The starting design was a 120-residue nanobody modelled against a YqgE/AlgH family protein from Chitinophagaceae, with CDR3 making most of the contacts. All structures and binding effects described here were computed, not measured.

Target sequence: MENASSLGKIIISTPDNNDPNFVQTPILLVEHNDRGAVGFVLHFPLKRNLNELSEFTHYPPIPIYIGGPVDQEHLFFLHRRPDLIDDGTHIMDGIYYAGNFQQVLMHLQDQTLTEKDIRLFIGYAGWDPQQLEDEIKEGSWMVSEHPASYVFDYAQASNKV

Starting nanobody: QVQLVESGGGLVQAGGSLRLSCAASGSTSSIQIMGWYRQAPGKQREVVATSDILGYPSYADSVKGRFTISRDNDKNTVDLQMNNLKPEDTADYYCRALTIDRSPRIYLYWGQGTQVTVSS

This is the structural model for those sequences.
Amino acid sequence: MENASSLGKIIISTPDNNDPNFVQTPILLVEHNDRGAVGFVLHFPLKRNLNELSEFTHYPPIPIYIGGPVDQEHLFFLHRRPDLIDDGTHIMDGIYYAGNFQQVLMHLQDQTLTEKDIRLFIGYAGWDPQQLEDEIKEGSWMVSEHPASYVFDYAQASNKV
Amino acid sequence: QVQLVESGGGLVQAGGSLRLSCAASGSTSSIQIMGWYRQAPGKQREVVATSDILGYPSYADSVKGRFTISRDNDKNTVDLQMNNLKPEDTADYYCRALTIDRSPRIYLYWGQGTQVTVSS
Repeated sequence: MENASSLGKIIISTPDNNDPNFVQTPILLVEHNDRGAVGFVLHFPLKRNLNELSEFTHYPPIPIYIGGPVDQEHLFFLHRRPDLIDDGTHIMDGIYYAGNFQQVLMHLQDQTLTEKDIRLFIGYAGWDPQQLEDEIKEGSWMVSEHPASYVFDYAQASNKV
Repeated sequence: QVQLVESGGGLVQAGGSLRLSCAASGSTSSIQIMGWYRQAPGKQREVVATSDILGYPSYADSVKGRFTISRDNDKNTVDLQMNNLKPEDTADYYCRALTIDRSPRIYLYWGQGTQVTVSS
């Protein structure tokens, strides 16, 4: 049986009861297959918008989030406008991972795509093959009851700290 | 594991300046955000300023234009230059680091704090 998978689910790290510094953090899984897993850490805004990056000074101020420690020199995105953005991967609940970024930029510029439709990340969280499955089995992660669309409802909880 | 040590606090008259410094050691490559928080007696701890992995600052409204945060990734320090100090800036000042390791796990680390007293 090759069924993945926690694709499109939000996982939450379980507490280390001996480490008072540990923070439970939701991560939305956007890839989960035999090559491993990819997710985005939710709720940690960079405090910097798209138009503050030198490549994008002429675009709207779309918030950027820290998605994880891997490949932090690149932007990644989620969206819910497959009518506007081609080639994305449906993950769950009408939410798409990646796709044609030039269409993203065009529709941000003409304002048919807004911050309610897209979430931008610097970097991602990664797992090697079988790593996430093993970590779930050993109890390091719990699968959240939150739907994937929670990514767009986001942020109210993450800044408590 | 990250350890944070603050320095630079003290007594200063209103209108004066202080520079706080926070030195990080340990697993410093995992640090994403460093910042300064403060807590006056009987009040909740509040954010003062943060500096993210790209070096961009964010400031509480009450300190904008007066305080400047700067981060030195080579020395693993974050400094807070505080100018035009007011009595209401009197507080314990704490350095905080948010880390994300490659596992990925998220941690928040606090320093022990440094006292700033601004006399009228």

Numbering runs sequentially along each chain, not by an antibody scheme. In CDR3, I106 and L108 formed backbone hydrogen bonds with target V23 and N21, while L98 and I100 rested on target F44 and P69. CDR2 lay against target L46 and R48, and CDR1 reached target I66 and Q72.

## Variant 1: Y107R+Y109T

In CDR3, Y107 lay against target D19, N21 and F22, and Y109 against target N21. With both replaced, the variant was predicted to bind worse. It could not be placed reliably. This target loop may prefer aromatic rings, though neither mutation was tested alone.

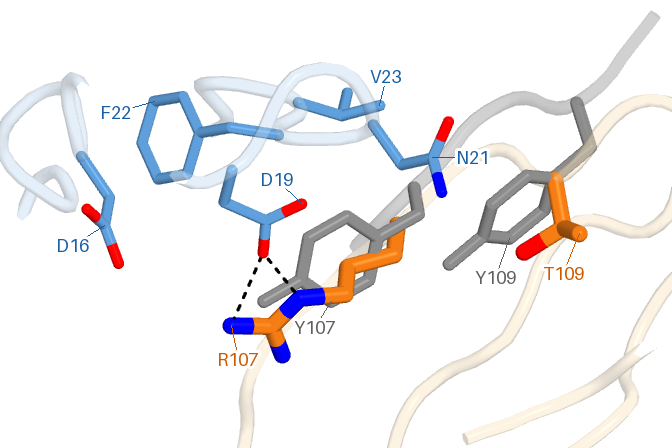
Y107R+Y109T near target D19, N21 and F22, with old side chains gray, new ones orange and target residues blue. Throughout, dashed lines are the polar contacts of just the one model drawn; the description keeps to bonds found in a majority of the models.

## Variant 2: Y56F

This mutation removed the hydroxyl from a CDR2 ring resting on target R48. Computed binding went up, making this the parent. F56 kept that contact, and binder Q32 gained one with target F44. The hydroxyl was apparently dispensable.

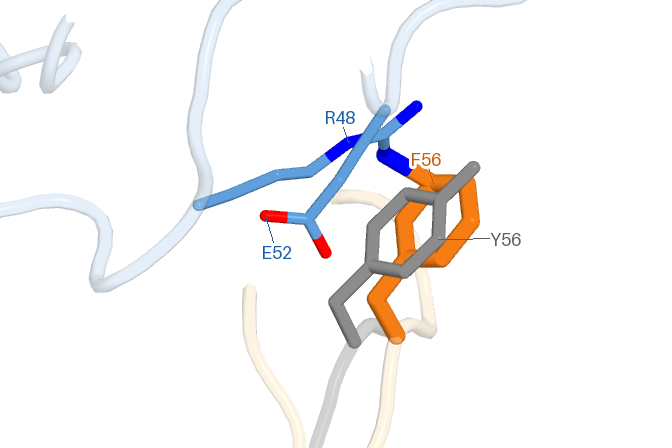
Y56F beside target R48 and E52.

## Variant 3: I106Y

Besides its backbone bonds, I106 nestled against target V23, T25 and F44. Tyrosine was predicted to impair binding. No dependable pose emerged, but the larger, more polar ring probably fit this mostly nonpolar site poorly.

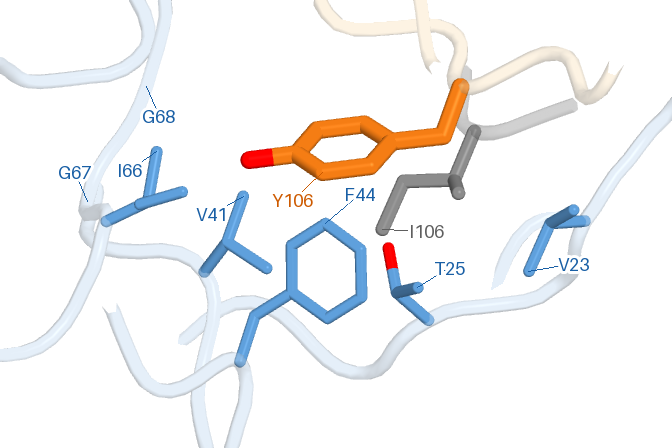
I106Y among target V23, T25, V41 and F44.

## Variant 4: R105G

R105 in CDR3 hydrogen-bonded to the backbone of target S140. Predicted affinity fell sharply with glycine. The pose was uncertain; losing that bond and loosening the loop could both have contributed.

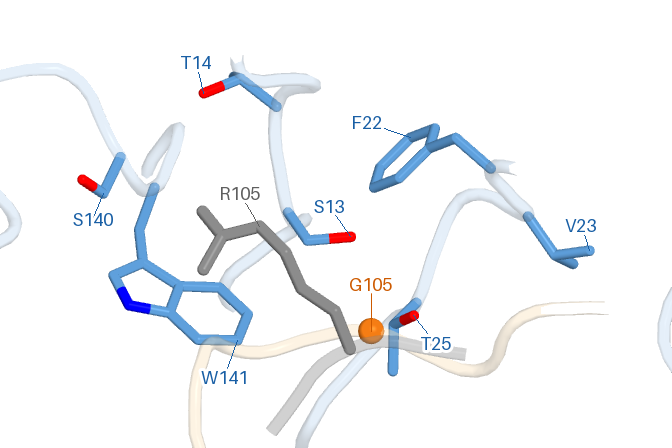
R105G laid onto the parent's pose, near target T14, S140 and W141.

## Variant 5: D52V

D52 in CDR2 sat against target L46. The valine variant was expected to be a weaker binder and had no reliable pose. Although valine seems a natural partner for leucine, aspartate may have helped shape CDR2.

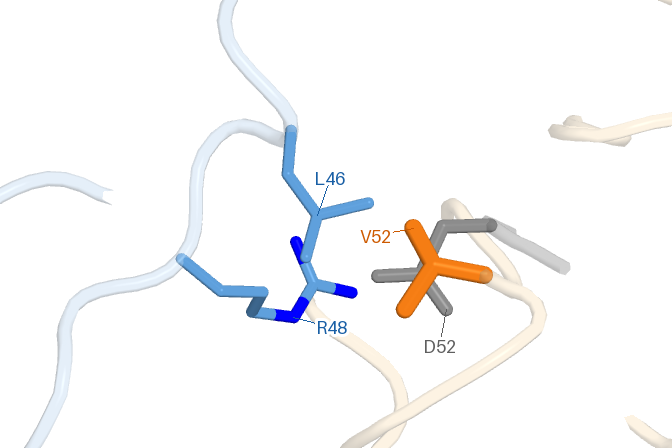
D52V beside target L46 and R48.

## Variant 6: R96N

At the base of CDR3, R96 only grazed target V161. Asparagine left computed binding about the same, so the parent stayed. N96 had no lasting contact, and binder I106 lost a backbone hydrogen bond to target T25, suggesting neither lost interaction mattered much.

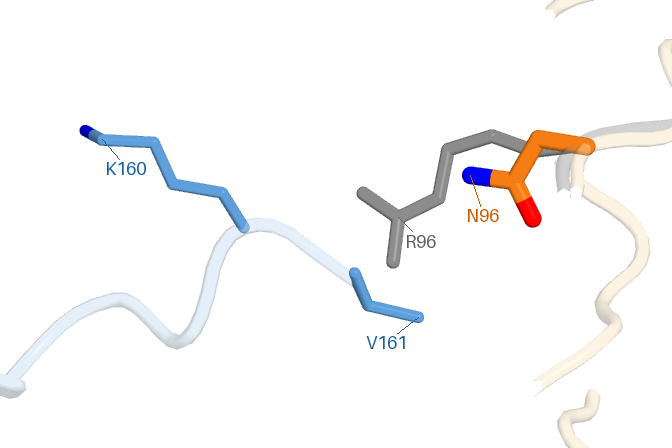
R96N near target K160 and V161.

## Variant 7: S58D+I100M+S103T

S58 in CDR2 had no persistent contact, while in CDR3 I100 touched target P69 and S103 brushed target W127, E135 and W141. The combination was predicted to bind better and became the parent.

M100 spread across target F44, G68 and P69, whereas D58 only skimmed target K47, and T103 target W127 and W141. Binder P104 lost target W127, and binder I106 its bond to target T25. Methionine's flexible reach is a plausible explanation, but it was not isolated.

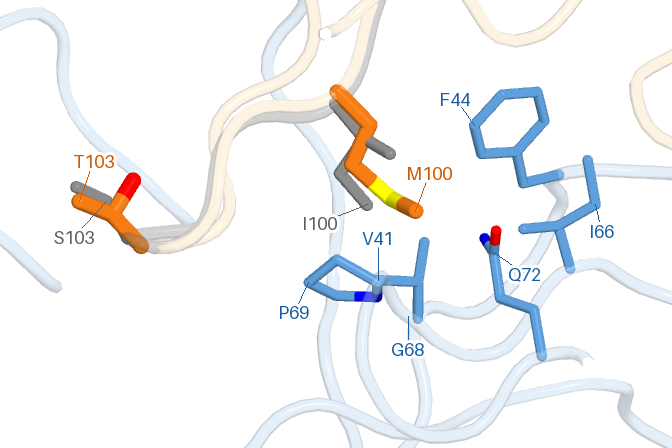
I100M and S103T, with target F44, I66, G68 and P69.

## Variant 8: D58E+R96H+R102K

D58 and R96 lightly touched target K47 and V161, respectively. R102 in CDR3 lay on target P69 and hydrogen-bonded to its backbone. Computed binding went down steeply. E58 gained a salt bridge with target R48, but H96 made no stable contact and K102 only grazed target P69. Losing the grip of R102 may have been responsible, though the mutations cannot be separated.

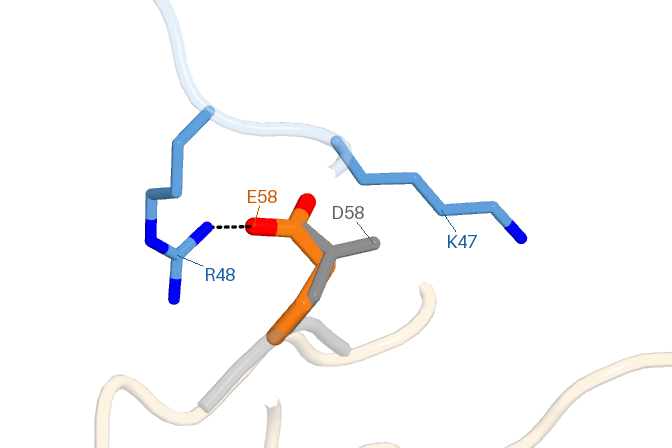
D58E beside target K47 and R48.

## Variant 9: P57T

The backbone of P57 in CDR2 hydrogen-bonded to target R48. Predicted affinity fell with threonine. The bond survived, so the contacts do not explain the loss.

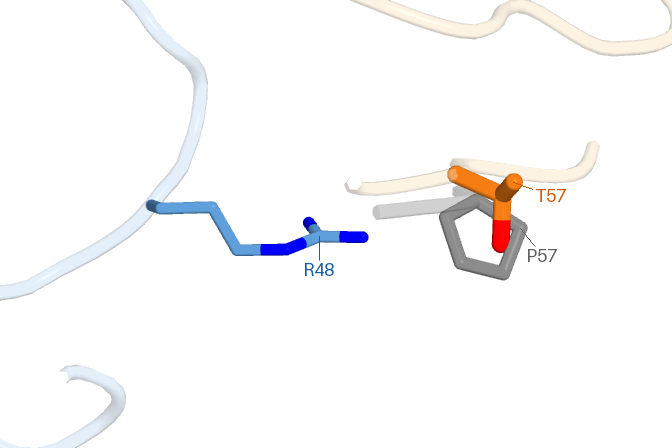
P57T next to target R48.

## Variant 10: L98V

L98 in CDR3 touched target F44 and V161. Shortening it to valine was predicted to improve binding, and the mutation was carried forward. Both contacts remained; perhaps the compact side chain fit with less strain.

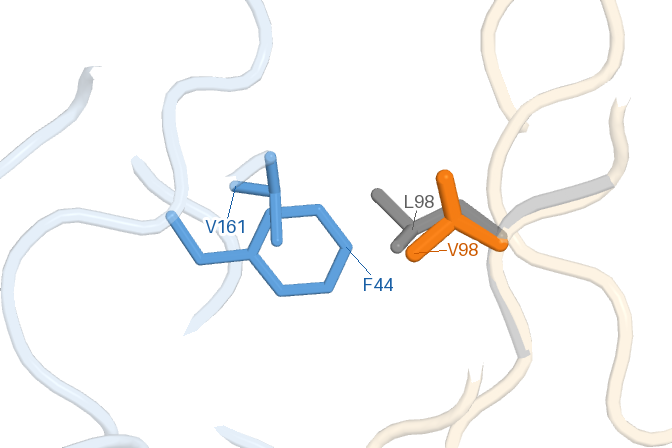
L98V with target F44 and V161.

## Variant 11: F56M

F56 now lay against target R48 and E52. Methionine made little difference to predicted affinity and was not kept. It preserved both contacts and added a backbone hydrogen bond to target R48. Binder D52 also gained a salt bridge to that arginine, and binder I53 reached target I122. These gains may only have offset losing the ring.

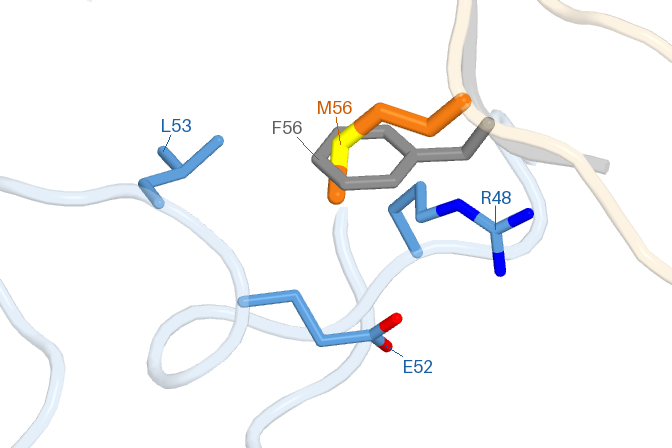
F56M near target R48, E52 and L53.

## Variant 12: P57W+I106L

P57 bonded through its backbone to target R48, and I106 sat among target V23, T25 and F44. This variant was expected to bind about as well as the parent, which stayed. The backbone bonds to target R48 and V23 persisted. L106 added one to target T25 and binder R105 reached target S13, but binder L106 and L108 lacked the earlier packing against target V23. The exchange was apparently even.

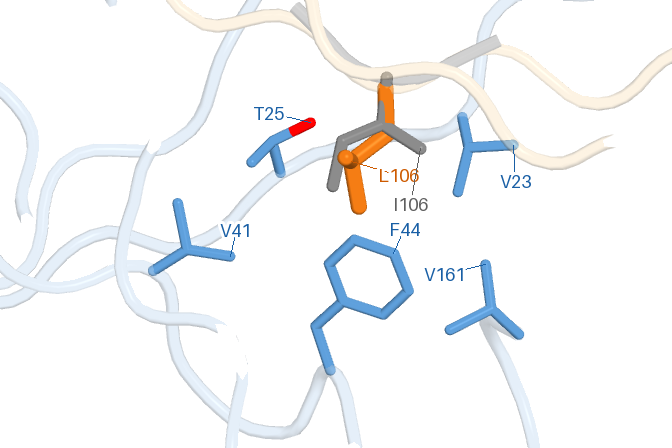
I106L among target V23, T25 and F44.

## Variant 13: M100I+D101T+L108A

In CDR3, M100 covered target F44, I66, G68 and P69, D101 brushed target P69, and L108 touched target V23 while bonding to target N21. Computed binding was essentially unchanged, and the parent stayed.

I100 kept only target F44 and P69, T101 remained peripheral, and A108 kept just the backbone bond. Contacts shifted elsewhere too, and gains such as binder F56 reaching target L53 may have compensated.

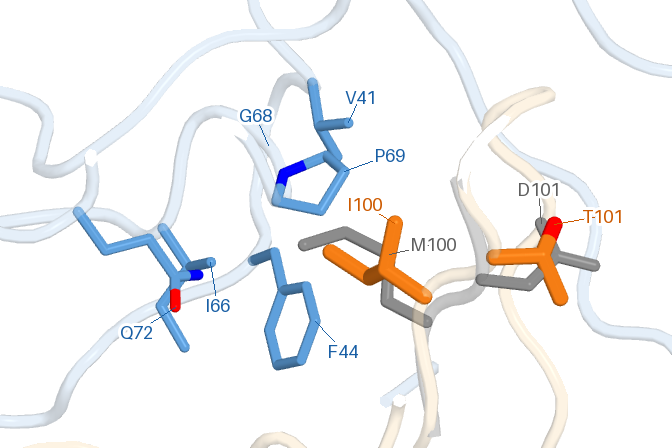
M100I and D101T near target F44, I66, G68 and P69.

## Variant 14: P104G+L108A

P104 in CDR3 pressed against target I27, P69, A125 and W141, and L108 against target V23. Predicted affinity rose, and this became the parent. G104 made only glancing contacts, A108 kept its backbone bond to target N21, and binder R105 lost target F22. However, binder R102 gained hydrogen bonds to the backbone of target G126. Glycine may have let the loop settle there, although it was not introduced alone.

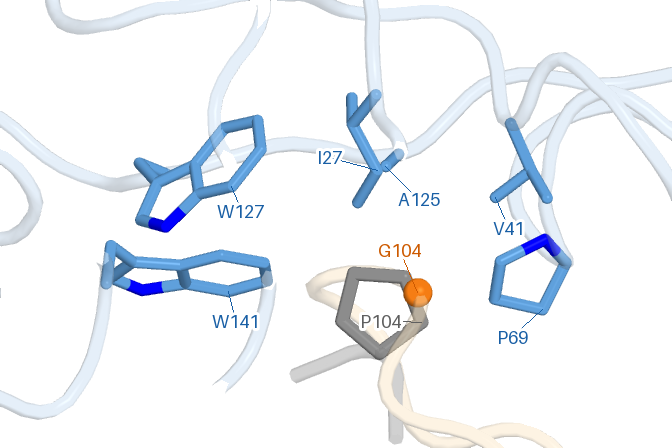
P104G near target I27, A125, W127 and W141.

## Variant 15: G104W

G104 only skimmed target T25, I27, V41 and A125. The tryptophan variant was predicted to bind far worse. W104 contacted target I27, P69, A125, W127 and W141 and hydrogen-bonded to target G126, but binder R102 lost its hold on that glycine. The bulky ring probably displaced a more valuable interaction than it supplied.

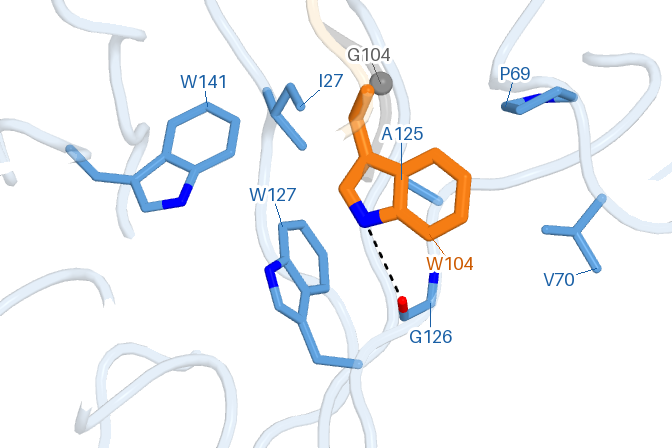
G104W among target I27, A125, G126, W127 and W141.

## Variant 16: P57I

P57 still made its backbone bond to target R48. With isoleucine, predicted affinity held steady, and proline was retained. The bond persisted, and binder D58 gained a salt bridge with target R48. Since isoleucine is also beta-branched, branching alone seems unlikely to explain the threonine result.

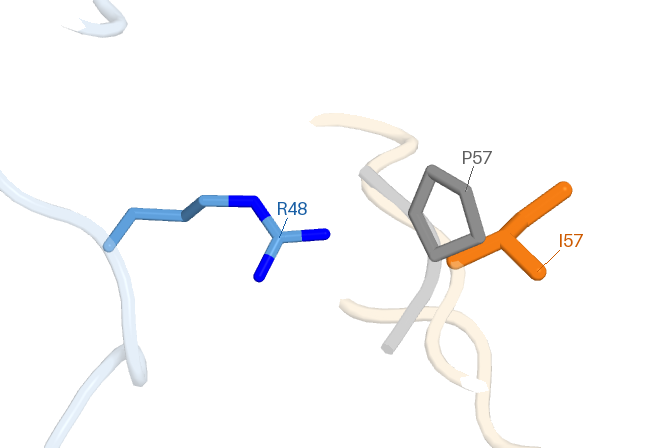
P57I next to target R48.

## Variant 17: Q32E

Q32 in CDR1 touched target F44 and hydrogen-bonded to target Q72. Computed binding hardly moved, so the mutation was dropped. E32 kept both interactions and added target I66, suggesting that shape and hydrogen bonding mattered more than charge.

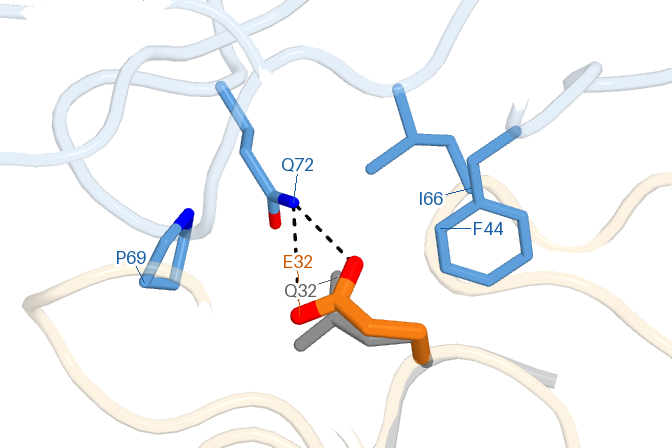
Q32E near target F44, I66 and Q72.

## What the predictions favor

The best design was variant 14, carrying Y56F+S58D+L98V+I100M+S103T+P104G+L108A. It was predicted to bind far better than the start, with a confidently modelled interface.

Final nanobody: QVQLVESGGGLVQAGGSLRLSCAASGSTSSIQIMGWYRQAPGKQREVVATSDILGFPDYADSVKGRFTISRDNDKNTVDLQMNNLKPEDTADYYCRAVTMDRTGRIYAYWGQGTQVTVSS

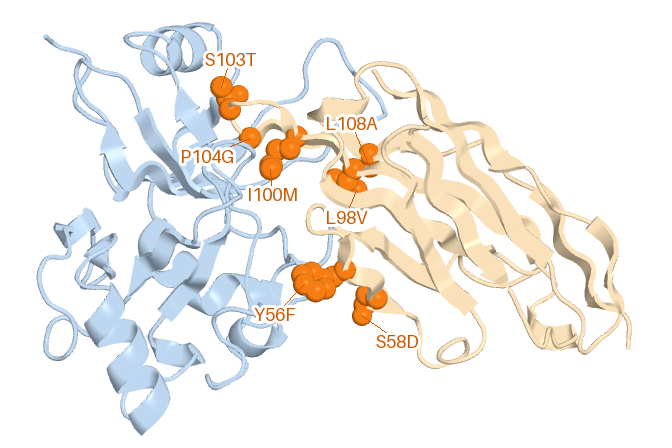
The final complex, with the target pale blue, the binder pale orange and side chains that differ from the start as orange spheres.

The predictions favor a CDR3 that pairs its backbone with target N21, V23 and G126, through binder positions 108, 106 and 102. Around target F44, they favor aliphatic side chains: valine at binder 98, isoleucine or perhaps leucine at 106, and methionine at 100, though its individual benefit was unproven.

The preferred binder also kept R102 and R105, which bonded to target backbone and formed salt bridges with target D128 and D16, respectively. It had glycine at 104, tyrosines at 107 and 109 against the target's N21 loop, and phenylalanine at 56 against target R48, where methionine did about as well.

The predictions argue most strongly against tryptophan at binder 104, glycine at 105 and D58E+R96H+R102K, and also against I106Y, D52V, P57T and Y107R+Y109T. Added contacts alone did not reliably raise computed binding, so preserving the CDR3 backbone pairing appears to be the better priority.